The target was a bacterial glycine cleavage system H protein, the lipoyl carrier of that system. Its site combined a charged, polar patch on strands and loops with a partly hydrophobic face of the C-terminal helix.

Target sequence: MKVLEGLKYSKEHEWVKVLEDNKVSVGITDFAQDELGDIVFVNLPAVGQEIKVGETLASLESVKSASDVYSPVSGKVVEVNEKLKNSPEIINDDPYGEGWIAVIELSDVSVLDTLMSAEEYKQFIGE

The binder was an antibody Fv, numbered sequentially along each chain, which began as: VH: QVQLVQSGAEVKKPGASVKVSCKAFGYTFLLHDIHWVRQAPGQGLEWVGWIKIRRGKTNYAQKFQGRVTMTRDTSISTAYMELSRLRSDDTAVYYCARDAIVIPLLGIWGQGTMVTVSS VL: DIQMTQSPSSVSASVGDRVTIACRASESVVKLLNWYQQRPGKAPQLLIYAASNLQSGVPSRFSGSGSGTDFTLTINSLQPEDFATYYCQQYGRGRVTFGGGTKLEIK

The predicted pose of the binder on its target:
Amino acid sequence: MKVLEGLKYSKEHEWVKVLEDNKVSVGITDFAQDELGDIVFVNLPAVGQEIKVGETLASLESVKSASDVYSPVSGKVVEVNEKLKNSPEIINDDPYGEGWIAVIELSDVSVLDTLMSAEEYKQFIGE
Amino acid sequence: QVQLVQSGAEVKKPGASVKVSCKAFGYTFLLHDIHWVRQAPGQGLEWVGWIKIRRGKTNYAQKFQGRVTMTRDTSISTAYMELSRLRSDDTAVYYCARDAIVIPLLGIWGQGTMVTVSS
Amino acid sequence: DIQMTQSPSSVSASVGDRVTIACRASESVVKLLNWYQQRPGKAPQLLIYAASNLQSGVPSRFSGSGSGTDFTLTINSLQPEDFATYYCQQYGRGRVTFGGGTKLEIK
Repeated sequence: MKVLEGLKYSKEHEWVKVLEDNKVSVGITDFAQDELGDIVFVNLPAVGQEIKVGETLASLESVKSASDVYSPVSGKVVEVNEKLKNSPEIINDDPYGEGWIAVIELSDVSVLDTLMSAEEYKQFIGE
Repeated sequence: QVQLVQSGAEVKKPGASVKVSCKAFGYTFLLHDIHWVRQAPGQGLEWVGWIKIRRGKTNYAQKFQGRVTMTRDTSISTAYMELSRLRSDDTAVYYCARDAIVIPLLGIWGQGTMVTVSS
Repeated sequence: DIQMTQSPSSVSASVGDRVTIACRASESVVKLLNWYQQRPGKAPQLLIYAASNLQSGVPSRFSGSGSGTDFTLTINSLQPEDFATYYCQQYGRGRVTFGGGTKLEIK
């Protein structure tokens, strides 16, 4: 399983990429997309939506099951990946790149310090 | 106040089952997983397993596989641990503990439930 | 499962002393290592998470250090309320393991 250096990770298998001081992009890890299998539908959040840590940011449907993507941070959704509406398989193909789900403007940047590093996440999943 | 309140002490005979409850207060029950940890008299802490509250997925320590069942009732914000085919060495205090949402730690613990298994 | 070994199993100390408790993992846990305090008759309480981060409300005389396999909890200037049992805990591979505990007794 690929774990990308320089990102932050949650125990629910979401990644966080810092874009600017107070903005992050969020997606699911390579581990999570592999466990889910082929993704056939993504229910994206609304731009402007307020989100708290642990709340459902998106829902994914795969050929195996349905799963929620939980927000690893609190803030406001300022952008969503509209490509996923017609091409949800991008999450399987490029989970850390084009498979991003939402951009969130953080309400509290200190949460980034509590998330796992790539090395910690590798140990957490047993790599 | 964030707290976990457990059911009262139980006395059981070998071969019986026990079901301990853990009621959550002061937070959104669905957001946090619940762990169960036991402690035999004079002994250390022993992890029994966890339950993911949203979907009910469980993970049990190998020692308890086949004897433990963890469930929850989200309508009353309560988690349960049932241990079957009790033996005298199952005598312990059983704790529930709340996991954090995004980082792996057990920050909130119930008061503990003493389960005594004696003939 | 990853095994956690604590040392010493018990220690006697006086109020005002500095105490160091060690925890060793059977394989690297990076920094996924937590410390708990348990006072007699009470539930455990989180002190330190991710090796070195002090939980909110925990006095600054407590500190944690280490990474990989070797970890240390240090208590500077012991207070009467610090006489308790201390446990390390790892949470890797979706599973939890506690150390055997270190009982800190008044001398």

All structures and outcomes described here came from computation, not experiment. Initially, the heavy chain formed salt bridges with target K11, E12 and D68, while the light chain covered the helix around target Q123 and F124. Each design was derived from and compared with the best so far, termed the working design.

The first design, heavy-chain L31T/V102F, lost to the starting antibody on predicted affinity. Threonine only grazed target G54, against which leucine had rested. Phenylalanine kept the backbone hydrogen bond to target K11 but exchanged contact with target S10 for V53. Either change could have been responsible.

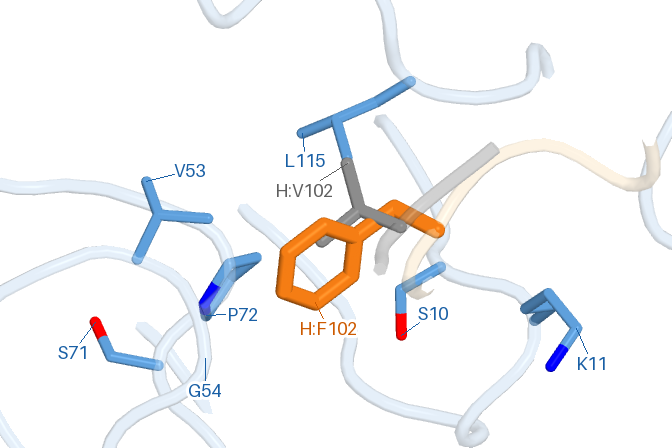
Heavy-chain V102F near target S10, K11, V53, P72 and L115, with the old side chain gray, the new one orange and target residues blue. Dashes in these pictures mark polar contacts in a single prediction; the text goes by what most predictions agree on, which may be fewer bonds.

In the model, heavy-chain A100G/L105A appeared to leave the antibody worse at binding. Position 100 brushed target K11 before and after, and position 105 had no lasting target contact in either form, so the contacts did not explain the loss.

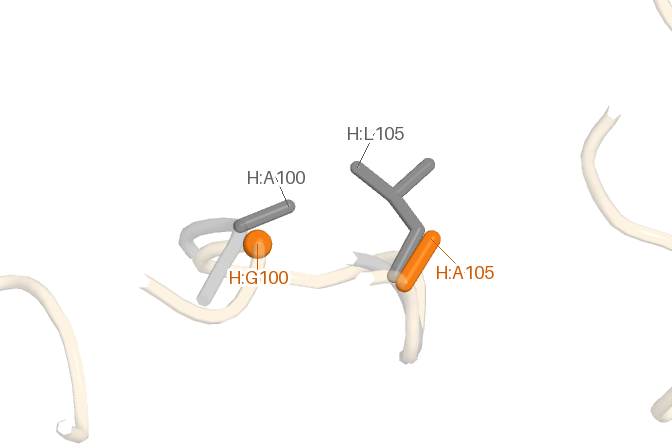
Heavy-chain A100G/L105A, with no target residue near enough to be drawn.

After heavy-chain L31F/D33N with light-chain Y49L, predicted binding was far worse than that of the working design. The complex could not be modelled reliably, leaving the new contacts unknown. Asparagine removed the charge that had paired with target K11, a plausible cause, although the changes beside target G54 and T114 may have contributed.

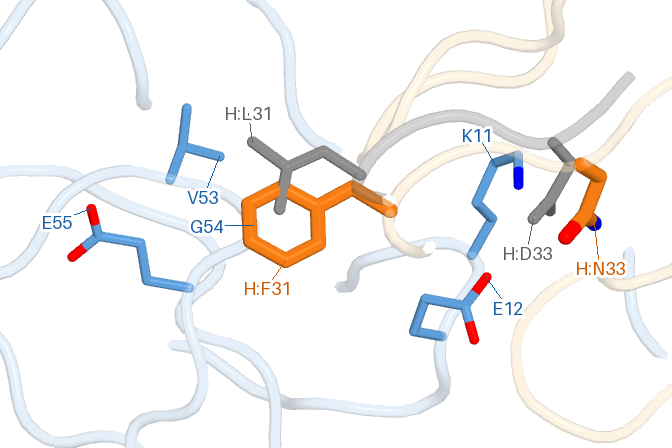
Heavy-chain L31F/D33N near target K11, E12 and G54.

The antibody bearing heavy-chain D33P/R55T was expected to adhere far less well than the working design. Again no dependable binding geometry emerged. The replaced residues had formed salt bridges with target K11 and D68, respectively, which neither proline nor threonine could reproduce.

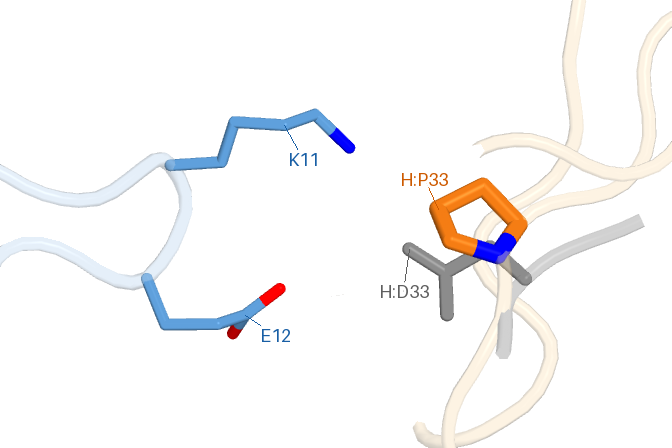
Heavy-chain D33P beside target K11 and E12.

Heavy-chain V102I with light-chain V29I/R93L made modelled binding much less tight. Heavy-chain I102 reached target V53 but gave up L115, and the backbone hydrogen bond of light-chain position 93 moved from target F124 to Q123. Light-chain position 29 remained peripheral. A new salt bridge between heavy-chain R54 and target D68 evidently did not compensate.

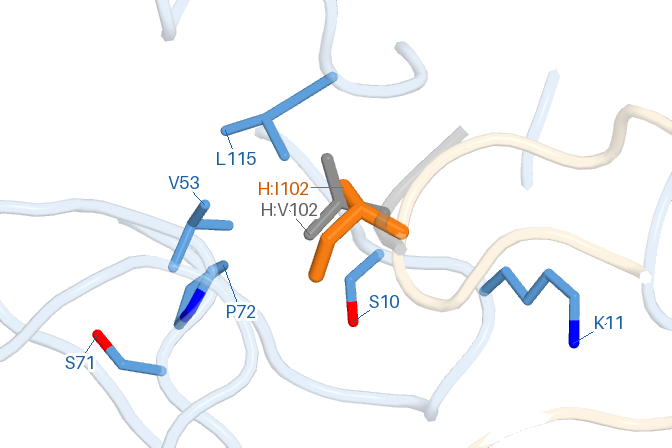
Heavy-chain V102I among target S10, V53, P72 and L115.

Upon heavy-chain V102E/P104H with light-chain L32Y, the complex was predicted to form far less readily. No trustworthy pose was obtained. All the original residues had lain against hydrophobic surface, the valine on target P72 and L115, the proline and leucine on target M116 and F124. Charged or larger, more polar replacements probably suited that surface poorly.

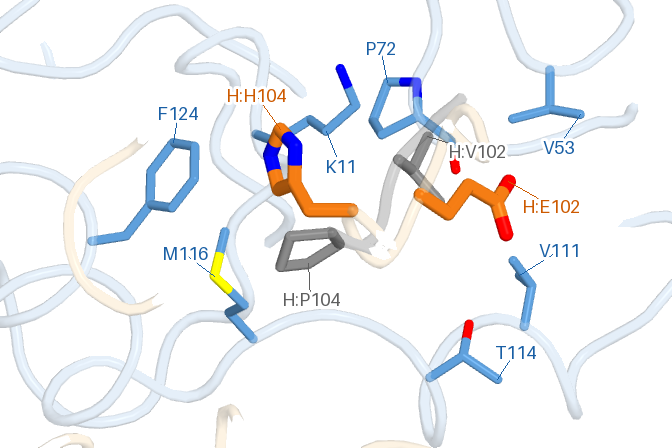
Heavy-chain V102E/P104H laid onto the earlier design's pose, near target P72, M116 and F124.

The heavy-chain L31I/I101L design roughly tied with the working design on computed affinity. Both positions still met target G54, and position 101 also kept target V53, suggesting that this surface accepted either aliphatic shape. Heavy-chain R54 again gained a salt bridge to target D68 without evident benefit. The starting antibody remained the working design.

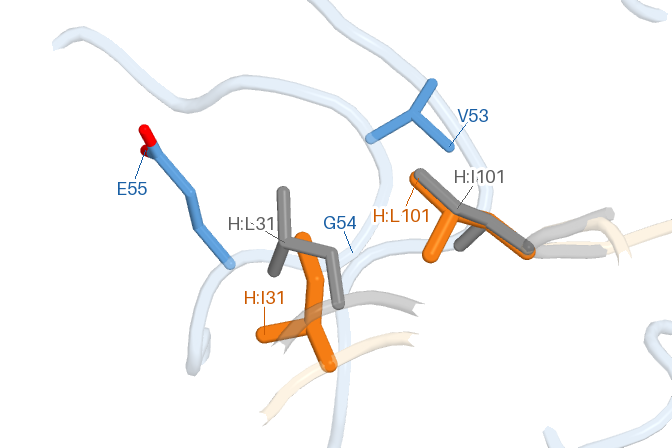
Heavy-chain L31I/I101L beside target V53, G54 and E55.

Heavy-chain A100G with light-chain G94M appeared, in the model, to leave the antibody better at binding, and this became the working design. Where glycine had scarcely reached target F124, methionine nestled against target F31, F124 and I125 and formed a backbone hydrogen bond with F124. Heavy-chain position 100 stayed marginal to target K11. Covering the hydrophobic cluster with a flexible, nonpolar side chain was the likelier source of the gain, although it was not tested alone.

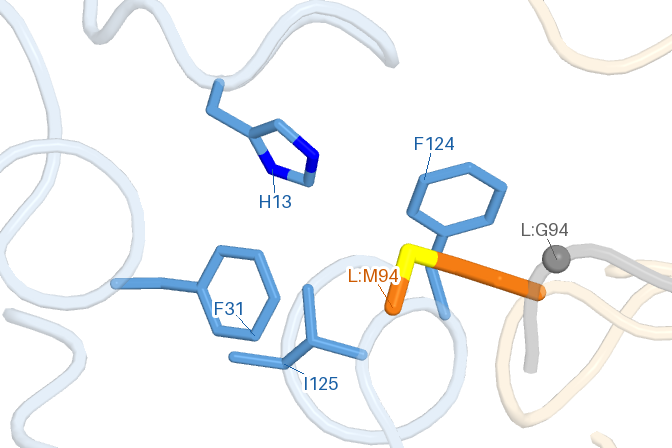
Light-chain G94M among target H13, F31, F124 and I125.

Following heavy-chain P104I with light-chain Y91W/R93G, predicted binding surpassed that of the working design, and all three changes were carried forward. Heavy-chain position 104 left target M116 and F124 for K11, while the larger ring of light-chain W91 added target M116 to its F124 contact, perhaps taking over the proline's role. Light-chain position 93 lost its backbone hydrogen bonds in this model. Elsewhere, heavy-chain R55 regained its salt bridge to target D68, among other shifts, so no single change could be credited.

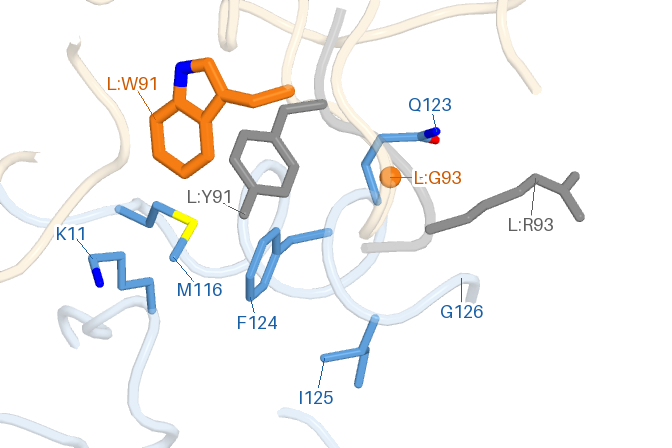
Light-chain Y91W/R93G near target M116, Q123, F124 and G126.

The antibody carrying heavy-chain R54K and light-chain S28T was expected to hold the target about as well as the working design, and was not adopted. Lysine preserved the hydrogen bond to the target G54 backbone and the contact with target Y70, but lost the bond to target T56, apparently at little cost. Light-chain position 28 kept its backbone hydrogen bond to target Q123.

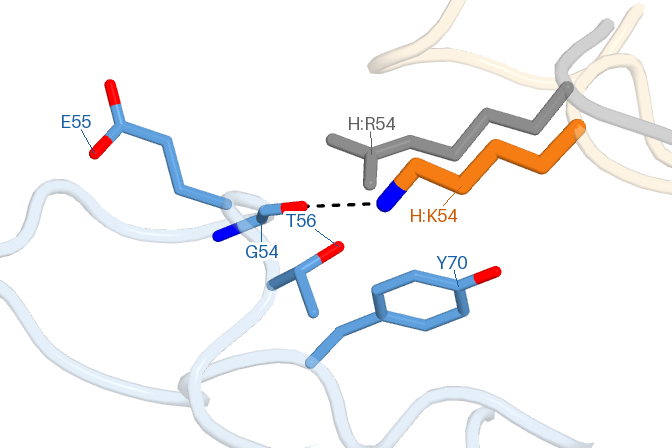
Heavy-chain R54K beside target G54, T56 and Y70.

Heavy-chain D33E/G100A/I101A greatly loosened computed binding. Glutamate retained the salt bridge to target K11, and A100 added a backbone hydrogen bond to it, but A101 no longer reached target V53. Lost hydrophobic packing offered one explanation; a longer acid near the like-charged target E12 offered another.

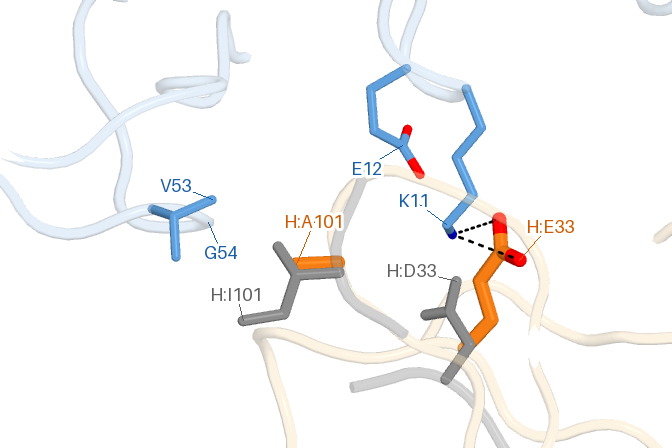
Heavy-chain D33E/I101A near target K11, E12, V53 and G54.

With heavy-chain K52H and light-chain G92L, the complex was predicted to assemble much less readily. Histidine, shorter and mostly neutral, reduced the salt bridge with target E12 to a hydrogen bond and packing, while heavy-chain R55 switched from target D68 to E12. Leucine lay against target Q123, which lost its hydrogen bonds to light-chain positions 28 and 92. The bond between heavy-chain R54 and target T56 also disappeared.

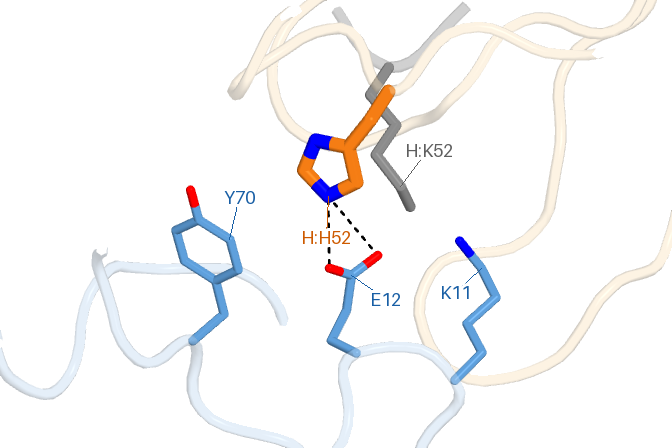
Heavy-chain K52H beside target K11, E12 and Y70.

The heavy-chain G100S/V102F/I104P design lost heavily to the working design on predicted affinity. Serine formed a backbone hydrogen bond to target K11, phenylalanine added target V53 and S71 to valine's contacts, and proline returned to target F124. However, light-chain L32 lost target M116. The contacts did not readily explain so large a decline, although phenylalanine at position 102 had also accompanied an earlier loss.

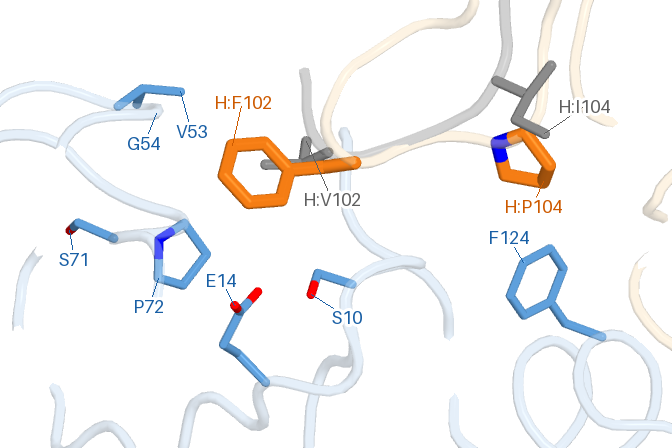
Heavy-chain V102F/I104P near target S10, V53, S71, P72 and F124.

In the model, heavy-chain G56D with light-chain G92A left the antibody better at binding, and both changes entered the working design. Alanine traded a backbone hydrogen bond to target Q123 for packing against it. The aspartate made no persistent target contact, but neighbouring heavy-chain R55 exchanged its salt bridge with target D68 for one with E12, adding hydrogen bonds to target S67 and the D68 backbone. The benefit may therefore have been partly indirect.

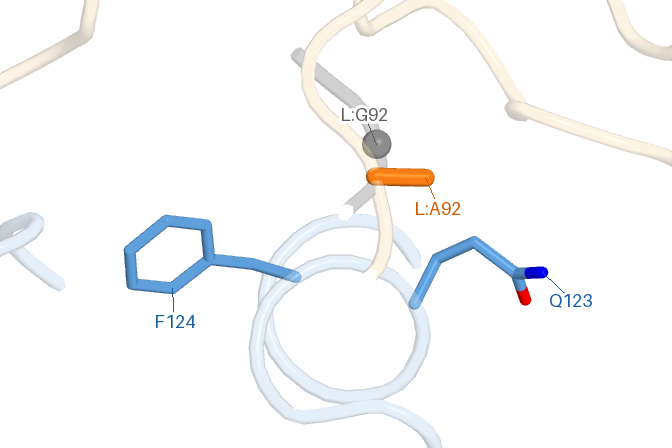
Light-chain G92A beside target Q123 and F124.

After heavy-chain K52Y/G100W with light-chain A92Y, computed binding fell far below that of the working design. Heavy-chain Y52 touched target E12 without pairing with its charge, and W100 lost the backbone hydrogen bond to target K11. Light-chain Y92 reached target Q123 and G126, but light-chain S28, V30 and L32 all lost Q123, suggesting that the bulky ring displaced their loop.

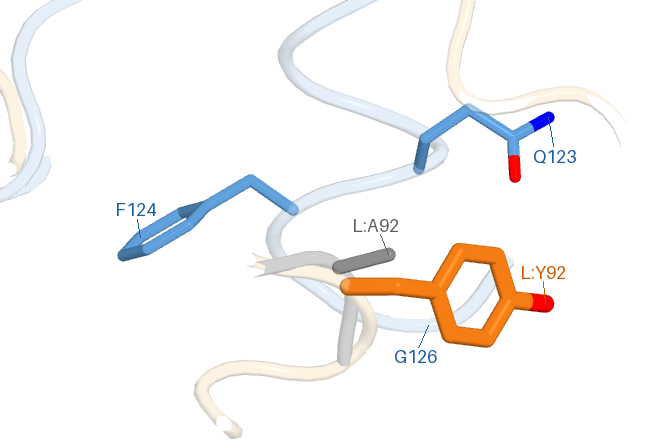
Light-chain A92Y near target Q123, F124 and G126.

The best design overall thus combined heavy-chain G56D/A100G/P104I with light-chain Y91W/G92A/R93G/G94M. It was predicted to bind far better than the starting antibody, with a confidently modelled interface.

Final sequence: VH: QVQLVQSGAEVKKPGASVKVSCKAFGYTFLLHDIHWVRQAPGQGLEWVGWIKIRRDKTNYAQKFQGRVTMTRDTSISTAYMELSRLRSDDTAVYYCARDGIVIILLGIWGQGTMVTVSS VL: DIQMTQSPSSVSASVGDRVTIACRASESVVKLLNWYQQRPGKAPQLLIYAASNLQSGVPSRFSGSGSGTDFTLTINSLQPEDFATYYCQQWAGMRVTFGGGTKLEIK

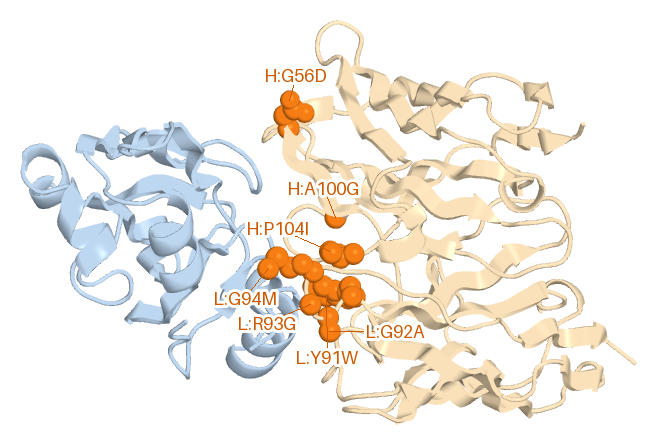
The final complex, with the target pale blue, the antibody pale orange and side chains differing from the start as orange spheres.

Taken together, the predictions favored complementary charges at the polar patch: heavy-chain D33 and D99 against target K11, and heavy-chain K52 and R55 against target E12. A long basic residue, arginine or lysine, served at heavy-chain position 54. Nearby, they favored leucine or isoleucine at heavy-chain positions 31 and 101, and compact valine at 102, bonded through its backbone to target K11. Around target F124, the preferred light chain presented hydrophobic L32, W91 and M94, the methionine extending to target F31 and I125, with small residues at 92 and 93 beside target Q123.

The predictions disfavored designs that removed the paired charges, shortened heavy-chain I101, enlarged or charged heavy-chain V102, or placed bulk at light-chain position 92. Because changes were always made in combination, these preferences remained inferences about the individual positions.